Substitutions in a minibinder against an Actinomycetota antitoxin

The target is an antitoxin from Actinomycetota, possibly a single domain of the protein.

Target sequence: MSTQSLRDVRDHLSEVIDRVEHHHERVVVTRNGKPAAVIMSPEDLEQLQETIDVLSDAGALADIREADAAYARGDVVRGIDVVRHLRP

Starting binder sequence: MTKKEFERFLDSLVKDNPDEPSLVLRVAFRQAAKILKEQGKSDSKPYKELVKQKGSDVNPNNPEEIKEALEILADLVQ

Here is the predicted structure of the unmutated complex.
């Protein structure tokens, strides 16, 4: 994520849009030194919304809490090998 | 969602949650399962294992295991 003044963004808008679109950069626009807006691609916004959608699934937050608790207790048994067996 | 789109999703997920490795793993596993289901692969072995495991076996304190797990998930999506 980068920060640029409103004037700098205005003067270099095409370059800013290229970075946002092709490099998935988020640009924080400042006005009078204060954050005022964020420029992000529609695709980047959709990806953020997908994360929210996944976390809204029933059981998602509970699974995260249980994984953290299991790891803190030392209950993790099998490690990465279980995941490696999923490789096509 | 295509493989390239999923890879980009995973990159954004990691970048947006640098201090939340368990969240990254859980969201990544759940999204991979969702994609396989959308592709009509709900009867496949990878889908069934993703739903069953939910990433619980990956060490959230091991960045190399996290990276490998995310790469494997991306390979499952075609």
């Amino acid at each position: 994520m980068s920060t640029q003044s409103l004037r700098d963004v205005r003067d270099h808008l095409s370059e800013v849009i290229d970075r946002v679109e092709h490099h998935h950069e988020r640009v924080v626009v400042t006005r009078n030194g204060k954050p005022a807006a964020v420029i992000m691609s529609p695709e980047d916004l959709e990806q953020l919304q997908e994360t929210i959608d996944v976390l809204s699934d029933a059981g998602a937050l509970a699974d995260i809490r249980e994984a953290d608790a299991a790891y803190a207790r030392g209950d993790v048994v099998r490690g990465i090998d279980v995941v490696r067996h999923l490789r096509p | 969602m295509t493989k390239k789109e999923f890879e980009r999703f995973l990159d954004s997920l990691v970048k947006d949650n640098p201090d939340e490795p368990s969240l990254v793993l859980r969201v990544a596993f759940r999204q991979a399962a969702k994609i396989l289901k959308e592709q009509g692969k709900s009867d496949s072995k990878p889908y069934k294992e993703l739903v069953k495991q939910k990433g619980s076996d990956v060490n959230p304190n091991n960045p190399e295991e996290i990276k490998e797990a995310l790469e494997i998930l991306a390979d499952l999506v075609q």

All structures described here are computed models, and the binding outcomes are predicted from them rather than measured.

Variant 1. S56L replaces a serine in the binder loop between helices 3 and 4, where it only grazes target V76. Relative to the starting design, the substitution is predicted to stabilize the complex, and this variant becomes the incumbent. The leucine packs against D63, I64 and A67 on a target helix. Elsewhere, binder L50 gains contact with target L86, while binder R26 stops packing against target D63. The larger, nonpolar side chain probably helps by covering a partly hydrophobic surface that serine leaves open.

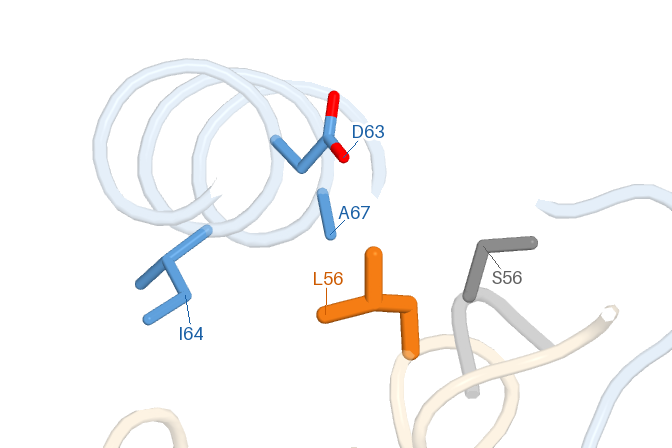
S56L beside target D63, I64 and A67, with the old side chain in gray, the new one in orange and target residues in blue. Each close-up shows one of several predicted models, with close polar atoms joined by dashes; only those that persist from model to model count as bonds in the text.

Variant 2. L76K changes a leucine in binder helix 4 that rests against L86 and P88 near the target's C-terminus. The complex is predicted to be strongly destabilized, and the incumbent stays. No reliable binding arrangement emerges, so the lysine's contacts cannot be assigned. A charge is plausibly a poor match for these nonpolar partners, especially with positively charged target R87 between them.

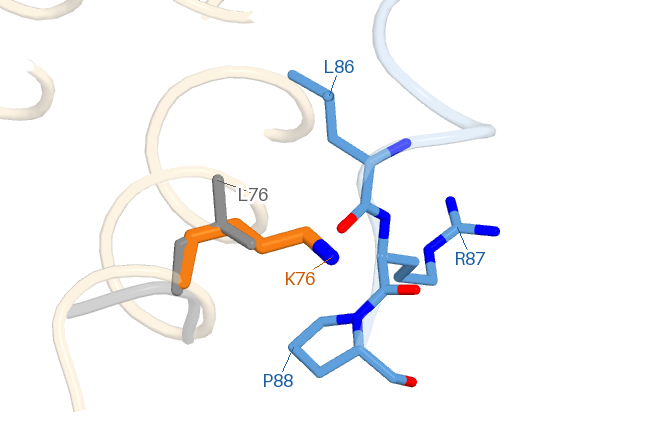
L76K overlaid on the incumbent's pose, with target L86, R87 and P88.

Variant 3. A69L enlarges an alanine in binder helix 4 that makes only glancing contact with target I80 and V83. Modeling predicts a less stable complex, so the leucine is not kept. It does pack against target G79, I80 and V83, but the binder shifts. Binder F29, R30 and K45 pick up contacts, while binder L50, L56 and D57 lose their packing against target L86, A67 and V82, respectively. The site may have too little room for leucine, so that fitting it in disturbs the surrounding interface.

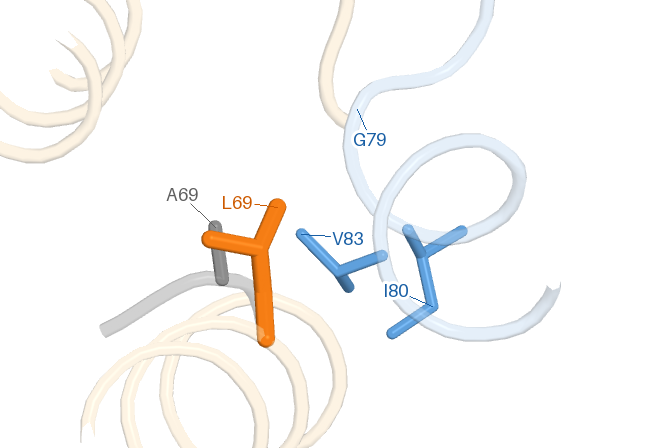
A69L with target G79, I80 and V83.

Variant 4. V58W alters a binder loop residue that packs against target I80 and hydrogen-bonds through its backbone to target Y71. Marked destabilization of the complex is predicted, and valine is retained. The variant cannot be placed on the target with confidence. Tryptophan is hydrophobic like valine but much bulkier, and it may prevent the loop from lying close against these target residues.

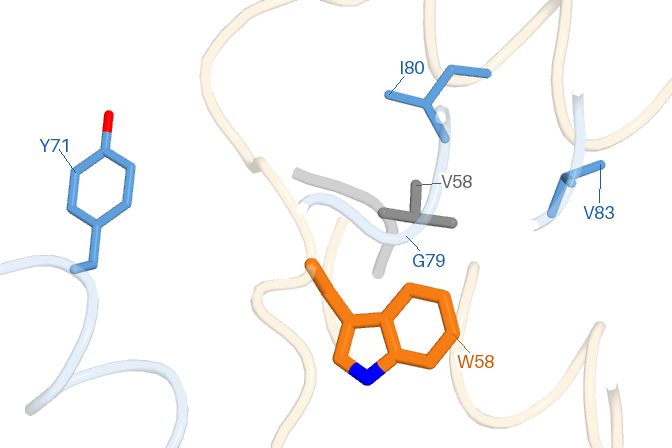
V58W with target Y71, G79, I80 and V83.

Variant 5. L13A shortens a leucine in binder helix 1 that lies against target Q47. This substitution is predicted to destabilize the complex and is not carried forward. The alanine has no persistent target contact, and the binder moves. Binder F9 leaves target Q47 and E50 for V54, and the salt bridge from binder D16 to target R26 is lost, although binder L23 and L25 gain packing. The leucine probably helps seat helix 1 as well as providing its own contact.

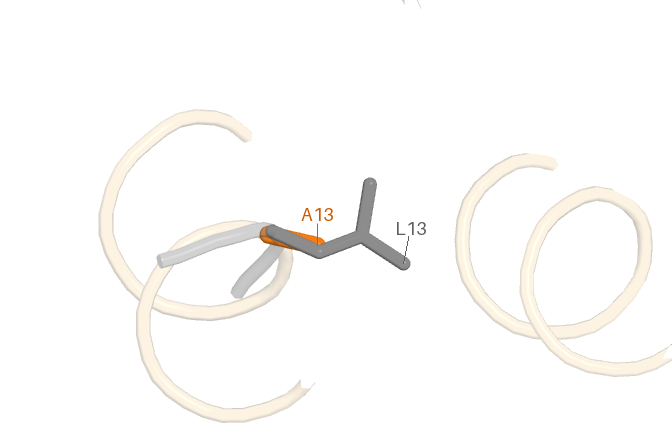
L13A with the incumbent overlaid on the variant's pose and no target residue near enough to draw.

Variant 6. N59W replaces a binder loop asparagine that both packs against target Y71 and forms a backbone hydrogen bond to it. The prediction is a greatly destabilized complex, leaving the incumbent in place. The model settles on no dependable pose. Although aromatic rings can stack on tyrosine, the large indole may crowd this site or distort the loop that presents the backbone to Y71.

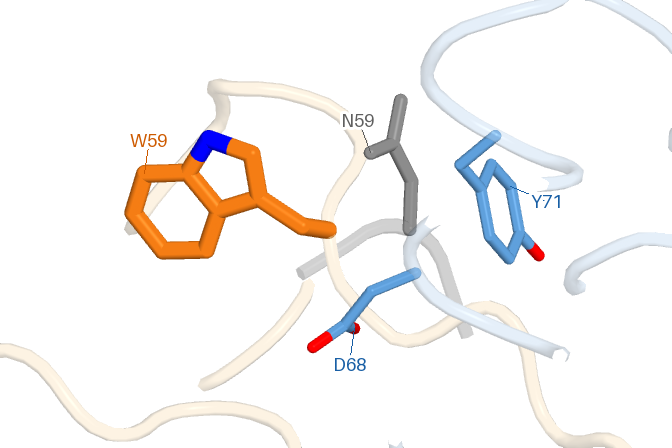
N59W superimposed on the incumbent's pose, with target D68 and Y71.

Variant 7. L50D puts aspartate in place of a leucine in binder helix 3 that contacts target L86. It is predicted to destabilize the complex severely and is discarded. The binder's position on the target becomes too uncertain to describe. A short, charged side chain is unlikely to reproduce leucine-on-leucine packing, and aspartate's low helix propensity may also weaken helix 3.

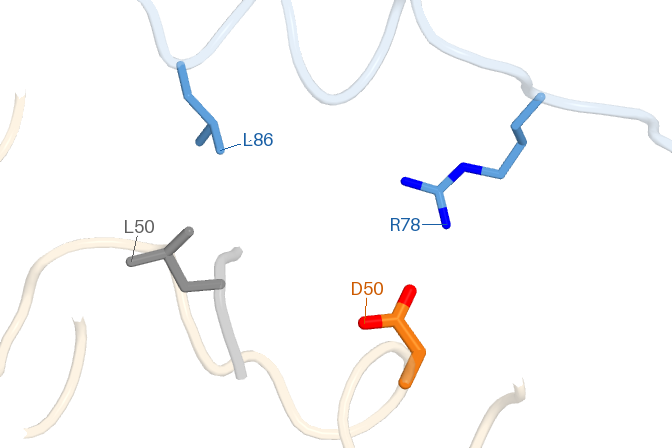
L50D laid over the incumbent's pose, with target R78 and L86.

Variant 8. I72N changes an isoleucine in binder helix 4 that nestles among target V83, R84, L86 and R87. A large loss of complex stability is predicted, so isoleucine remains. There is no trustworthy pose from which to read new contacts. Isoleucine suits the target's valine and leucine and the hydrocarbon portions of its arginines, whereas asparagine probably brings a polar amide into a site with few hydrogen-bonding partners for it.

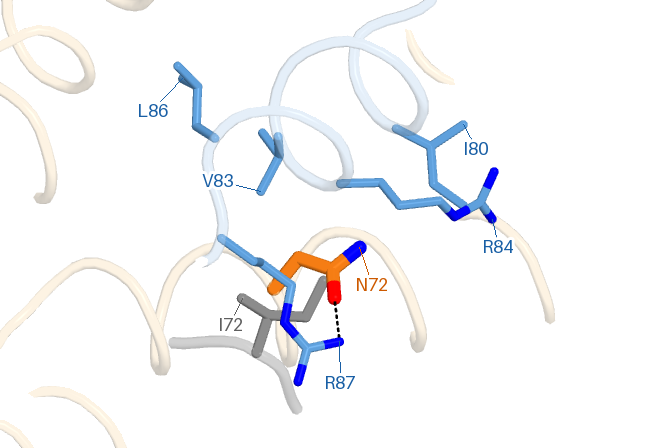
I72N with target I80, V83, R84, L86 and R87.

Variant 9. R26K exchanges one basic residue for another in binder helix 2, where the arginine packs against target V54 and I64. The exchange is predicted to stabilize the complex, giving a new incumbent that carries S56L and R26K. Lysine keeps that packing, extends it to target A60 and forms a salt bridge with target D63. Binder M1 and R8 also gain packing against target E46 and E43, respectively, and binder R30 pairs with target D57. The slimmer lysine may fit this largely nonpolar patch better than arginine's broad guanidinium group does.

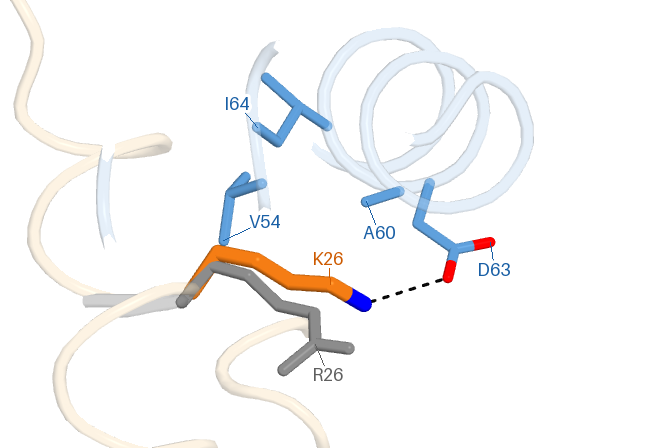
R26K with target V54, A60, D63 and I64.

Variant 10. K26Y replaces that same binder lysine, which lies against target V54, A60 and I64 and is salt-bridged to target D63. The complex is predicted to be more stable with tyrosine, and the incumbent now carries S56L and Y26. The ring packs against the same nonpolar residues without the salt bridge, while binder R30 gains a salt bridge to target E50. A positive charge thus appears unnecessary at position 26. Across arginine, lysine and tyrosine, the likeliest common explanation is how well each covers the hydrophobic patch.

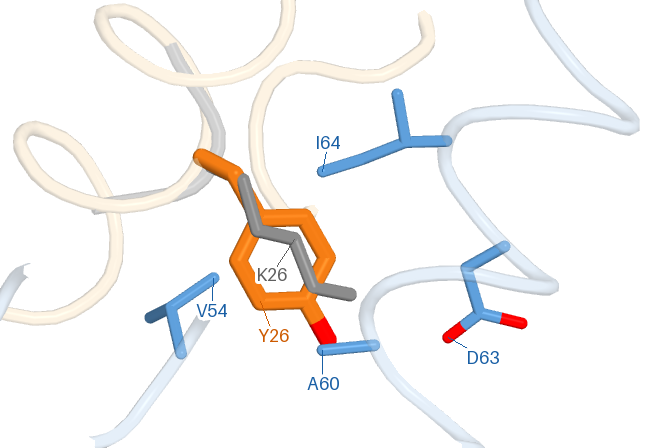
K26Y with target V54, A60, D63 and I64.

Variant 11. Q31K adds a charge in binder helix 2, at a glutamine that hydrogen-bonds to target E46. Predicted stability is essentially unchanged, and the incumbent is kept. The lysine forms a salt bridge with target E46, but binder K34 loses its own bridge to that residue. Binder S12 and Y26 gain contacts, and binder D57 loses packing against target R78. The new ion pair seems to replace an existing one, with little net benefit.

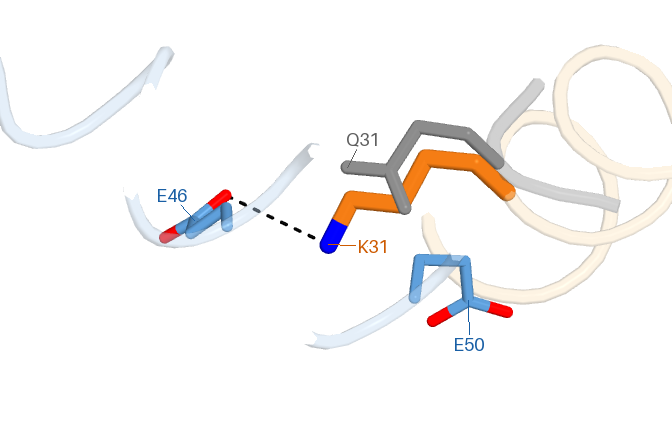
Q31K with target E46 and E50.

Variant 12. D57S changes a binder loop aspartate that packs and forms a salt bridge with target R78, and whose backbone hydrogen-bonds to target Y71 and I80. The substitution is predicted neither to stabilize nor to destabilize the complex appreciably, and it is not adopted. Serine keeps the bond to Y71 and packs against target G79, but loses the R78 and I80 interactions. These may contribute little, or the new packing may offset their loss.

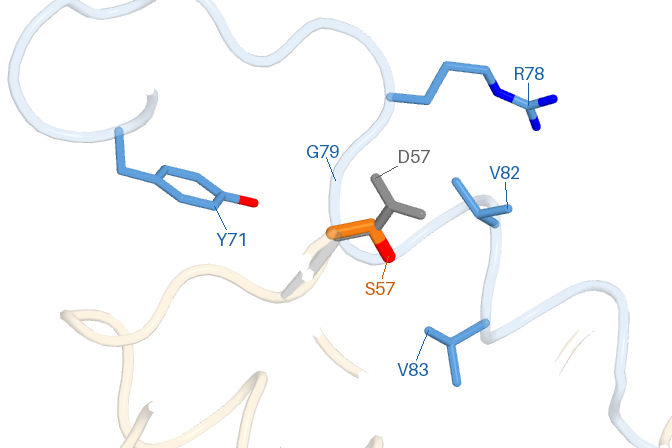
D57S with target Y71, R78, G79, V82 and V83.

Variant 13. P18K replaces a proline in the loop between binder helices 1 and 2 that has no lasting contact with the target. The complex is predicted to be about as stable as before, so the incumbent stands. Lysine also makes no regular contact, which suggests that this position lies outside the interface.

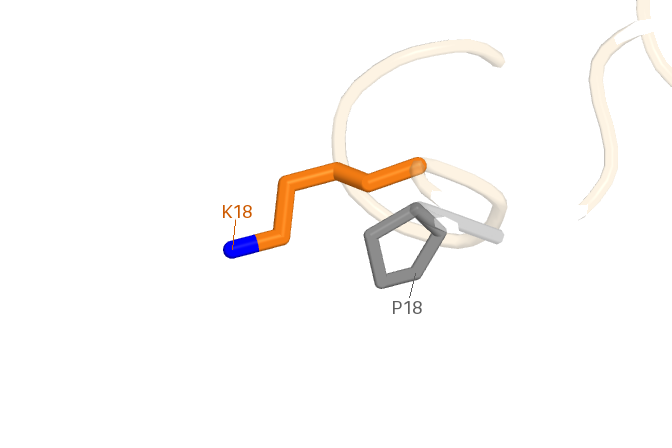
P18K, with no target residue close enough to be shown.

Variant 14. P46M substitutes methionine for a proline in binder helix 3 that just brushes target L86. No clear change in stability is predicted, and proline stays. Methionine likewise only skims L86, and binder R8, D57 and I72 each lose some packing. The longer side chain apparently adds little buried surface from this peripheral position.

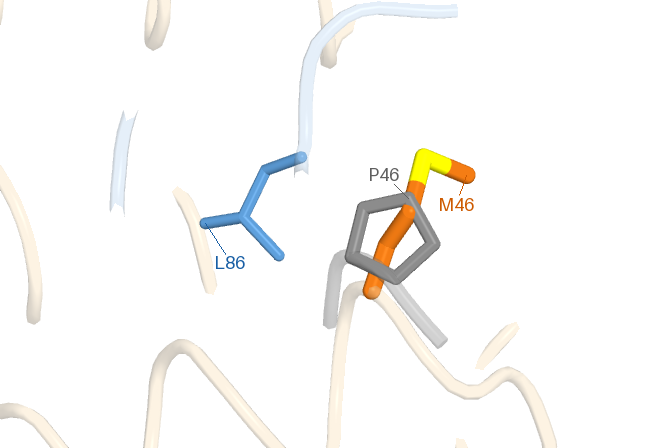
P46M with target L86.

Variant 15. R8K alters an arginine in binder helix 1 that packs against target E21, H24 and E43 and forms salt bridges with both glutamates. The variant is comparable to the incumbent in predicted stability and does not replace it. Lysine retains the bridge to E21 and the packing against H24 and E43, but not the bridge to E43. Binder D57 also loses packing against target R78. Either long, basic side chain seems adequate for this acidic patch.

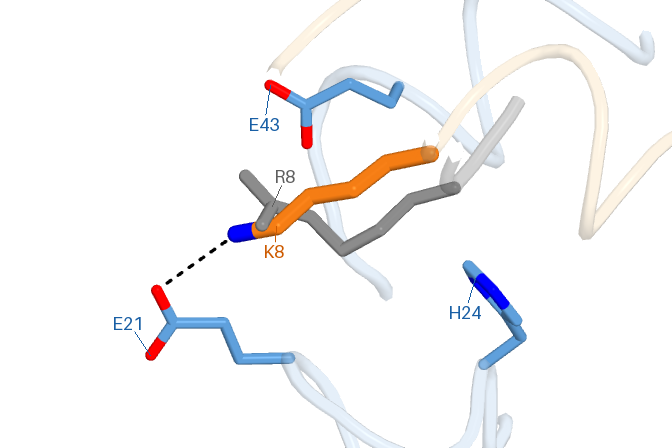
R8K with target E21, H24 and E43.

Variant 16. L56K changes the binder loop leucine that packs against target D63, I64 and A67. The predicted effect on the complex is negligible, and leucine is retained. Lysine makes only marginal contact with target A67 and Y71. Binder Y26 now packs against and hydrogen-bonds to target D63, and binder D57 gains target G79, while binder R30 loses its bridge to target E50 and binder I72 its packing against target L86. Given the earlier advantage of leucine over serine, the contacts do not fully explain this tolerance, although Y26 may compensate.

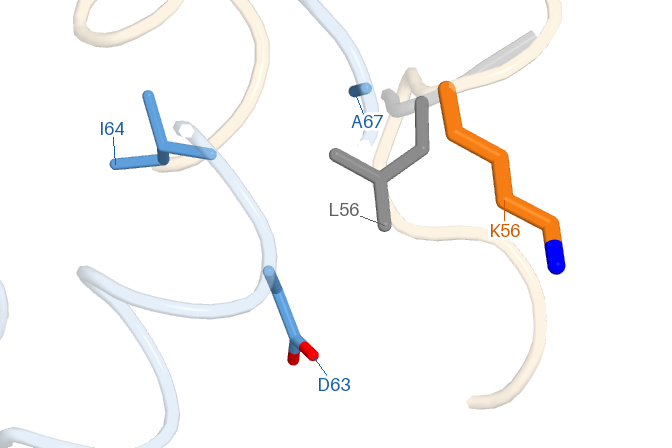
L56K with target D63, I64 and A67.

Variant 17. N59D converts to an acid the binder loop asparagine that packs against target Y71 and hydrogen-bonds to it through the backbone. Stability is predicted to remain much the same, and the incumbent is unchanged. Aspartate preserves both interactions, although binder D57 and I72 lose packing against target R78 and L86, respectively. Together with N59W, this suggests that size and shape matter more than charge here.

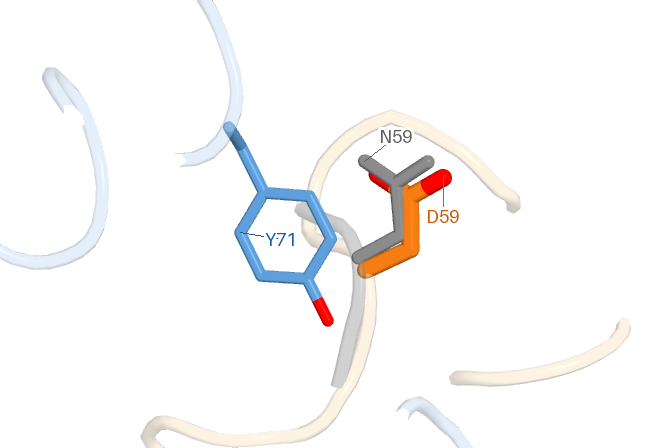
N59D with target Y71.

The best design overall is variant 10, which differs from the start by S56L and R26Y. It is predicted to form a far more stable complex than the starting design, and its interface is modeled with confidence.

Final binder sequence: MTKKEFERFLDSLVKDNPDEPSLVLYVAFRQAAKILKEQGKSDSKPYKELVKQKGLDVNPNNPEEIKEALEILADLVQ

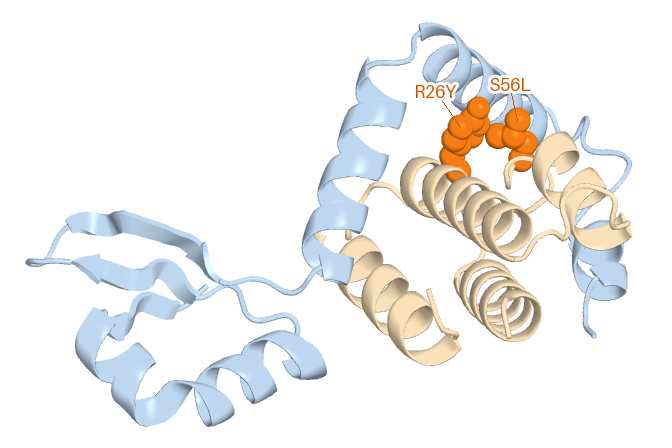
The whole final complex, with the target in pale blue, the binder in pale orange and side chains that differ from the start as orange spheres.

Against this target, the predictions favor well-fitted hydrophobic packing. Binder L50, I72 and L76 cover the target's C-terminal segment around V83, L86 and P88, and they appear to need nonpolar side chains, since the polar or charged replacement tried at each is strongly disfavored. On the patch formed by target V54, A60 and I64, tyrosine is preferred at binder position 26, followed by lysine and then arginine. Leucine at binder position 56 adds packing nearby and is favored over serine, although lysine is tolerated when Y26 is present. Binder L13, against target Q47, is better left at full length than trimmed to alanine.

The predictions also favor compact residues where the binder approaches target Y71 and I80: valine at position 58, asparagine or aspartate at 59, and alanine at 69. Tryptophan at 58 or 59 and leucine at 69 are to be avoided. Arginine or lysine at binder position 8 suits target E21 and E43, but adding or removing individual salt bridges at binder positions 8, 31 and 57 makes little predicted difference, as do the substitutions tried at peripheral positions 18 and 46.